Fitting an antibody to a methionine-rich surface

Methionine is a difficult residue to recognise: its side chain is oily and flexible, and offers little opportunity for hydrogen bonding. The site considered here, on a DUF2769 domain-containing protein from Methanovulcanius yangii, sets many methionines among charged and polar residues, so a binder must cover a nonpolar surface while accommodating its polar neighbours.

The target sequence is: MEKFLEMQKKMEEMSPEEKSEMIAKLRGMCICPQCASYTECMKEKDELIYCATGQSECLVRMKECICDECPVKPMMGLINTSYCMQGSEKELRGL

The starting antibody Fv is: VH: EVQLVESGGGLVQPKGSLKLSCATSGFDFDFYWMHWVRQAPGKDLEWVARIFIFFDVEATYYAASVKDRITISRDDSQSMLYLEMNSLRSEDTAMYYCVREVRIGPSLVFDFWGQGTTLTVSS VL: EIQMTQTTSSLSASLGDRVTISCRASQDIRNLLNWYQQQPDGAVKLLIYYASKLHSGVPSRFSGSGSGTDYSLTITNLEQEDIATYFCQQDEKKPSTFGGGTKLEIK

All structures and effects come from a predictive model and may not match real binding. Numbering is sequential along each chain, and residues marked heavy or light belong to the antibody. Each mutant is compared with the reference, the best design so far, initially the starting Fv.

With heavy D30->E, the modelled interaction gets weaker. The aspartate, in CDR-H1, forms a salt bridge with target K25, and the mutant cannot be placed reliably. Since glutamate keeps the charge, its extra length may be the difficulty.

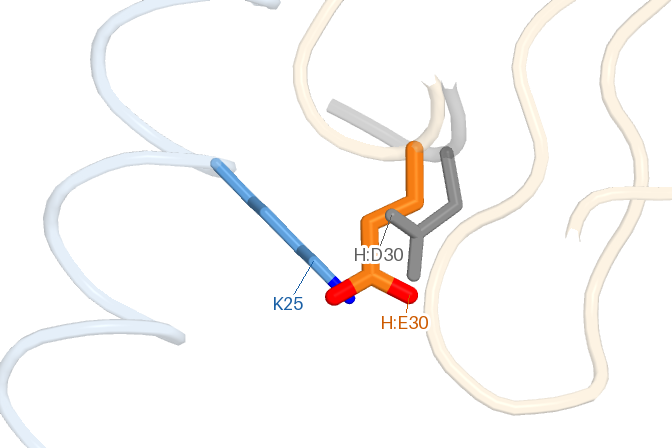
Heavy D30->E beside target K25, with the old side chain gray, the new one orange and target residues blue. In every panel, a dashed line is a polar contact in that particular model; the discussion ignores those that don't recur across predictions.

A mutant combining heavy L108->H, light D91->Q and light K94->Q is inferior by the score. In the reference, heavy L108 grazes target Q34, light D91 hydrogen-bonds to it through the backbone, and light K94 has no consistent partner. The new pose is uncertain, and these contacts do not explain the loss.

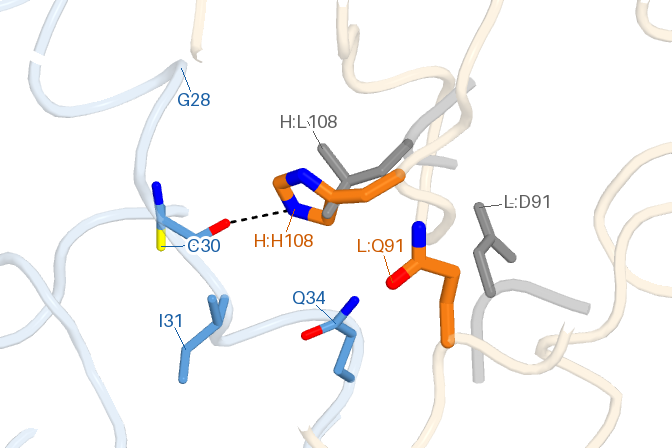
Heavy L108->H and light D91->Q near target G28, C30, I31 and Q34.

Heavy F55->G makes the modelled interaction much weaker. This CDR-H2 ring rests against target M7, M14 and M22, and without it no dependable pose emerges. Glycine presumably leaves those methionines uncovered and may loosen the loop.

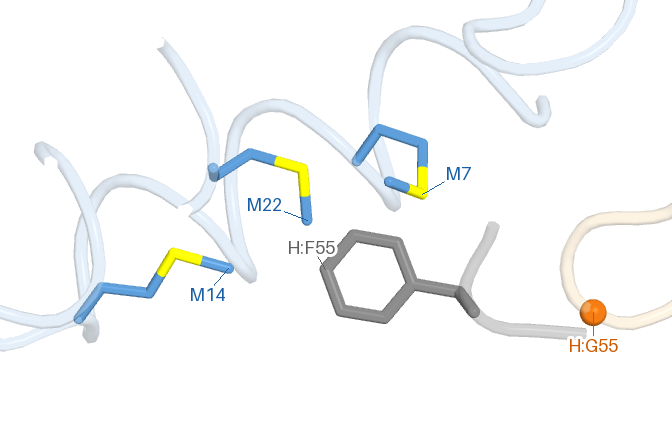
Heavy F55->G with target M7, M14 and M22.

Pairing heavy D30->E with heavy R103->H gives a far inferior score. The CDR-H3 arginine hydrogen-bonds to the backbone of target R27 and C30 and lies against target P33 and L48. The mutant's placement is unresolved, but the loss exceeds that from the glutamate alone, suggesting that the shorter histidine cannot replace these contacts.

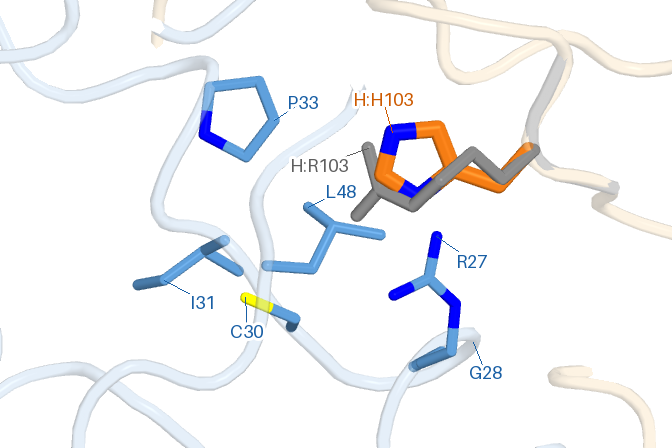
Heavy R103->H, laid onto the reference pose, near target R27, C30, P33 and L48.

For heavy D30->S, V57->W and L108->I with light E92->D, the modelled interaction weakens sharply. Serine removes the charge facing target K25, tryptophan adds bulk where valine meets target M75, and the other positions only skirt target Q34. With no trustworthy pose, the damage cannot be apportioned.

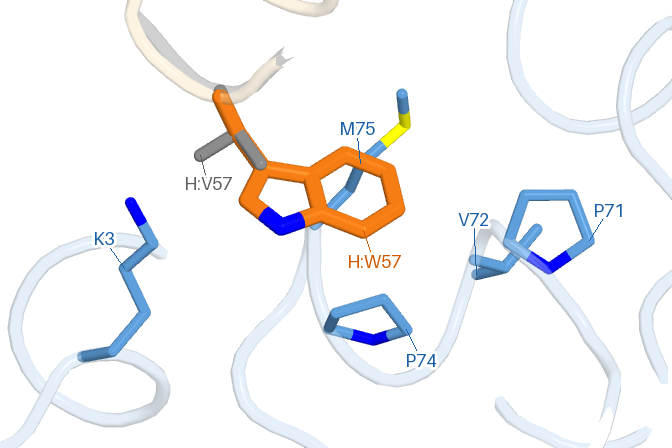
Heavy V57->W, laid onto the reference pose, near target P71, P74 and M75.

Heavy F54->I alone is inferior by the score. The phenylalanine nestles among target M22, K25, L26, M29, M75 and M76, whereas the mutant has no settled position. Isoleucine is also hydrophobic, so its shorter reach or its branching beside the backbone may be responsible.

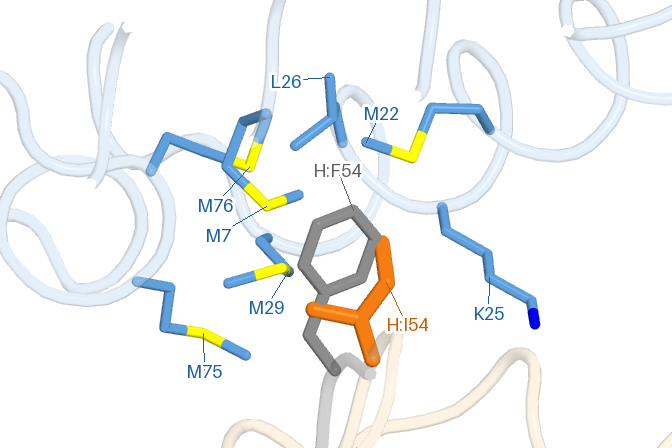
Heavy F54->I among target M22, K25, L26, M29, M75 and M76.

When heavy F31->G accompanies heavy R103->N, the modelled interaction becomes far weaker. Glycine removes a ring lying along target E21, A24 and K25, while asparagine is probably too short for the arginine's backbone bonds. Either could account for a mutant that docks unconvincingly.

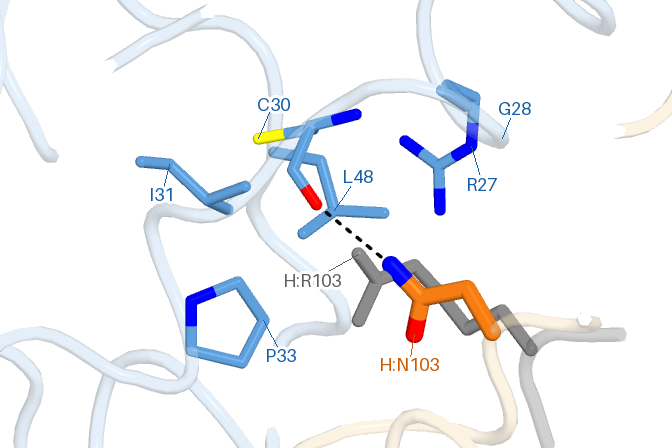
Heavy R103->N near target R27, C30, P33 and L48.

The mutant carrying heavy F52->I, F54->I, V57->I and R103->Y is greatly inferior by the score, and its pose is doubtful. The original CDR-H2 residues all touch target M75, and both rings also cover target K25 and M29. These edits plausibly disturb the nonpolar patch and the arginine's polar anchor together.

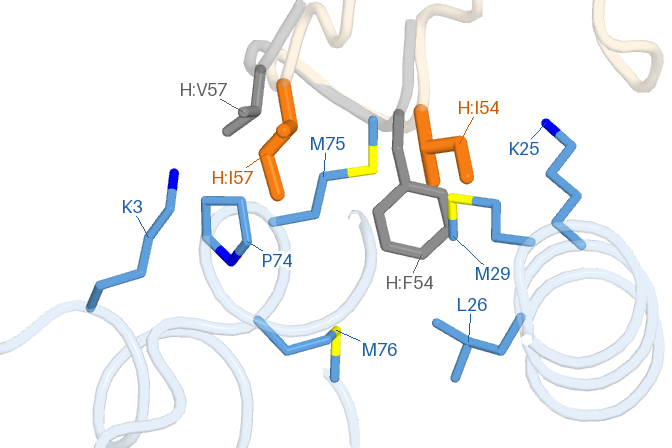
Heavy F54->I and V57->I, laid onto the reference pose, near target K25, M29, M75 and M76.

Heavy D30->K, F31->I and F54->P together leave the modelled interaction much weaker. No reliable arrangement is found, but lysine could repel target K25, isoleucine reshapes the contact beside target E21, and proline constrains the loop while offering the methionines little surface.

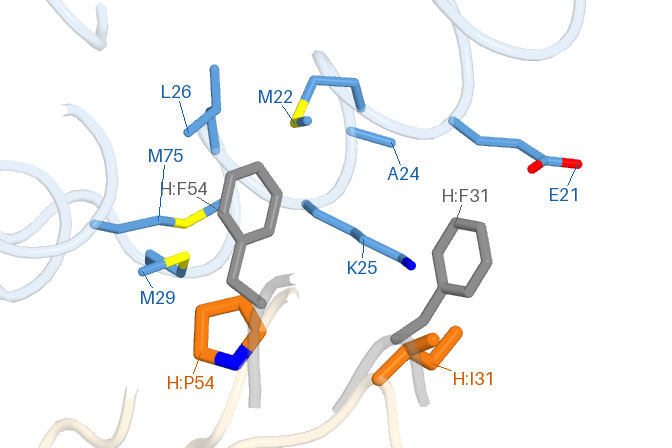
Heavy F54->P and F31->I near target E21, M22, K25, M29 and M75.

Combining heavy F52->P and F55->W with light R30->N proves far inferior by the score. Both methionine-facing rings change shape, and the CDR-L1 arginine that bonds to the backbone of target P33, Q34 and C35 gives way to a short amide. The uncertain pose singles out no cause.

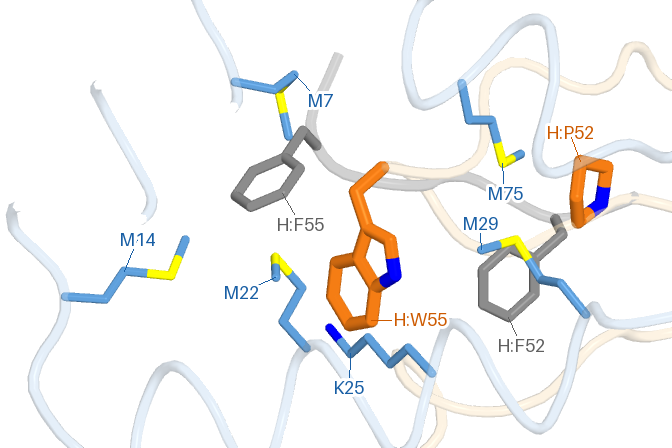
Heavy F55->W and F52->P, laid onto the reference pose, near target M7, M14, M22, M29 and M75.

With heavy D28->N, heavy F31->L and light L32->F, the modelled interaction gets stronger, and this mutant becomes the reference. Heavy N28 now brushes target E21, perhaps more comfortably without a negative charge. Heavy L31 keeps target E21 and K25 but gives up A24. Light F32 turns a glancing contact with target P33 into firm packing, as aromatic rings often do with proline. Any of these may contribute.

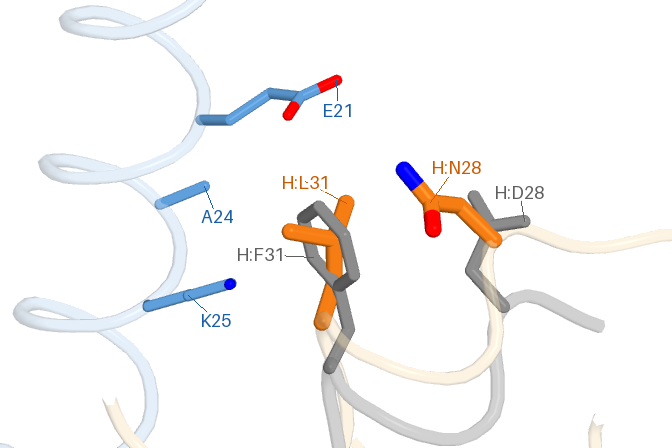
Heavy F31->L and D28->N beside target E21, A24 and K25.

Heavy P106->D with heavy L108->S weakens the modelled interaction greatly. The proline sits against target P33 and K43, and the leucine lightly meets target G28 and Q34. The mutant's position is unclear; its polar replacements may sacrifice both nonpolar contact and the shape of CDR-H3.

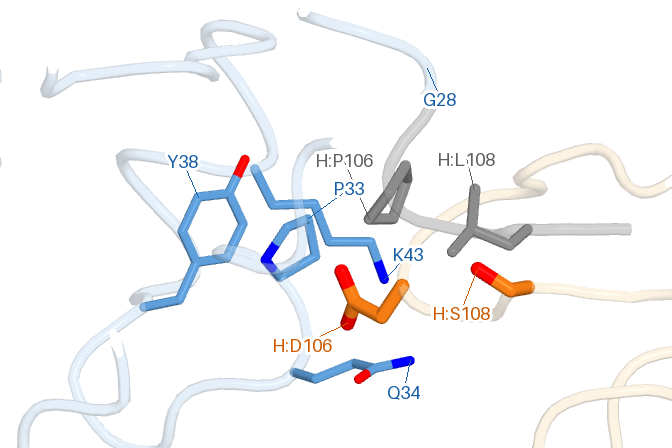
Heavy P106->D and L108->S near target G28, P33, Q34 and K43.

Heavy F52->M is superior by the score and is carried forward. The ring touched target K25 and M29 in the reference; methionine touches target M29 and M75, although heavy W33 loses a hydrogen bond to the backbone of target G28. A flexible chain may fit between these methionines better than a rigid ring.

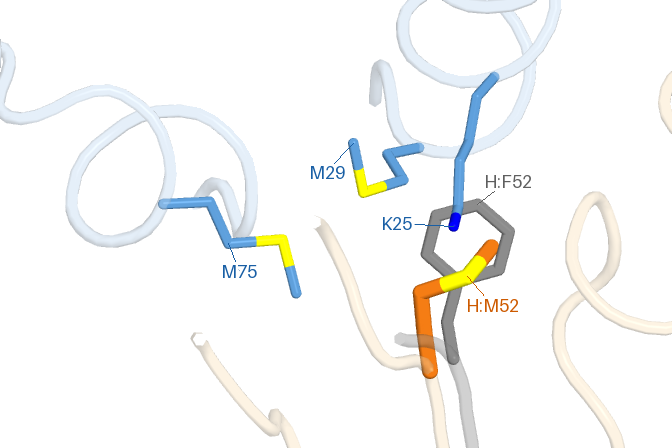
Heavy F52->M with target K25, M29 and M75.

Under heavy F55->M and light R30->V, the modelled interaction strengthens, and both edits enter the reference. Methionine keeps the ring's contacts with target M7 and M14 and adds K10 and M11, while valine abandons the arginine's backbone bonds. Elsewhere, heavy W33 regains its bond to target G28, but heavy R103 leaves target P33 and heavy P106 loses a bond to target Q34. Broader coverage of the target helix is a plausible, unisolated explanation.

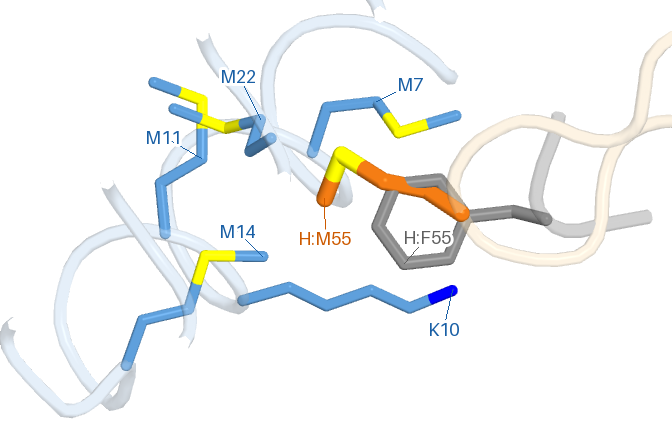
Heavy F55->M beside target M7, K10, M11, M14 and M22.

A mutant with heavy M52->I and R103->K is far inferior by the score, with no credible pose. Isoleucine puts a stiffer, branched chain against target M29. Lysine preserves the charge but lacks the guanidinium group that can bridge the backbone of target R27 and C30. Either change could be costly.

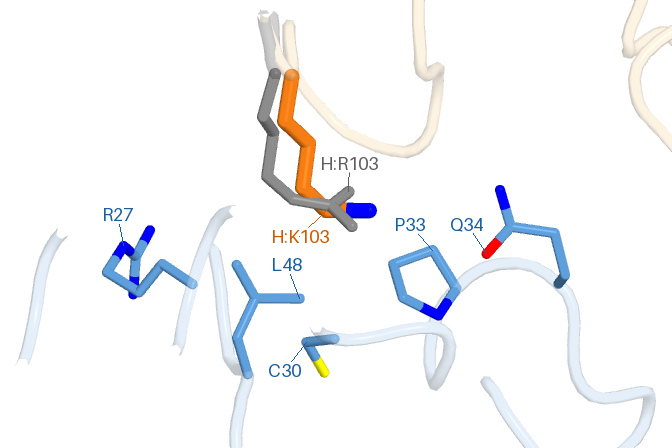
Heavy R103->K, laid onto the reference pose, near target R27, C30, P33 and L48.

Heavy I53->E and F54->L with light V30->R and E92->F yield a stronger modelled interaction, and all are retained. Heavy E53 keeps its backbone bond to target K25 and adds a salt bridge. Heavy L54 holds target K25, M29, M75 and M76 but releases M22 and L26; leucine branches farther out than isoleucine, which may help it fit. Light R30 again bonds to the backbone of target Q34 and C35, and light F92 lies against target Q34, which the glutamate only skimmed. Heavy M52 also gains target K25, and heavy M55 gains target M76. The credit remains shared.

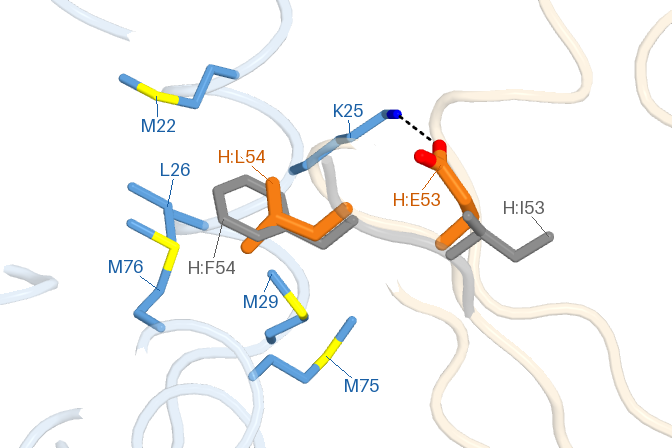
Heavy F54->L and I53->E near target K25, M29, M75 and M76.

This mutant is the best design overall, far superior to the start by the score, with a confidently predicted interface. Its sequence is: VH: EVQLVESGGGLVQPKGSLKLSCATSGFNFDLYWMHWVRQAPGKDLEWVARIMELMDVEATYYAASVKDRITISRDDSQSMLYLEMNSLRSEDTAMYYCVREVRIGPSLVFDFWGQGTTLTVSS VL: EIQMTQTTSSLSASLGDRVTISCRASQDIRNFLNWYQQQPDGAVKLLIYYASKLHSGVPSRFSGSGSGTDYSLTITNLEQEDIATYFCQQDFKKPSTFGGGTKLEIK

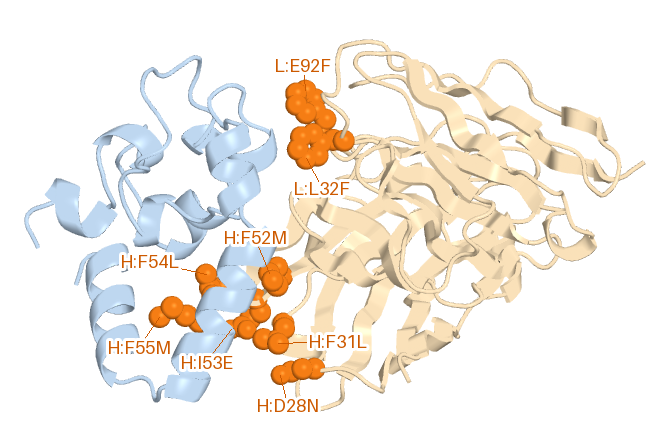
The final complex, with the target pale blue, the binder pale orange and side chains that differ from the start as orange spheres.

The predictions favor covering the target's methionines with adaptable nonpolar side chains from CDR-H2: methionine at heavy 52 and 55 and leucine at heavy 54, supported by heavy W33 and V57. Only the methionine at heavy 52 shows its benefit in isolation. Around this patch, they favor aspartate at heavy 30, glutamate at heavy 53 and leucine at heavy 31 near target K25, with neutral asparagine at heavy 28 near target E21. Target P33 and Q34 appear to suit heavy P106 and aromatic rings at light 32 and 92.

The target's exposed backbone is best met, in these models, by arginine at heavy 103, since every replacement belongs to an inferior mutant, though always alongside other edits. Arginine at light 30 plays a similar but apparently less essential part. The clearest things to avoid are glycine at heavy 55, isoleucine at heavy 54 and glutamate at heavy 30; combined edits also caution against proline at heavy 52 or 54 and small polar residues at heavy 106 and 108.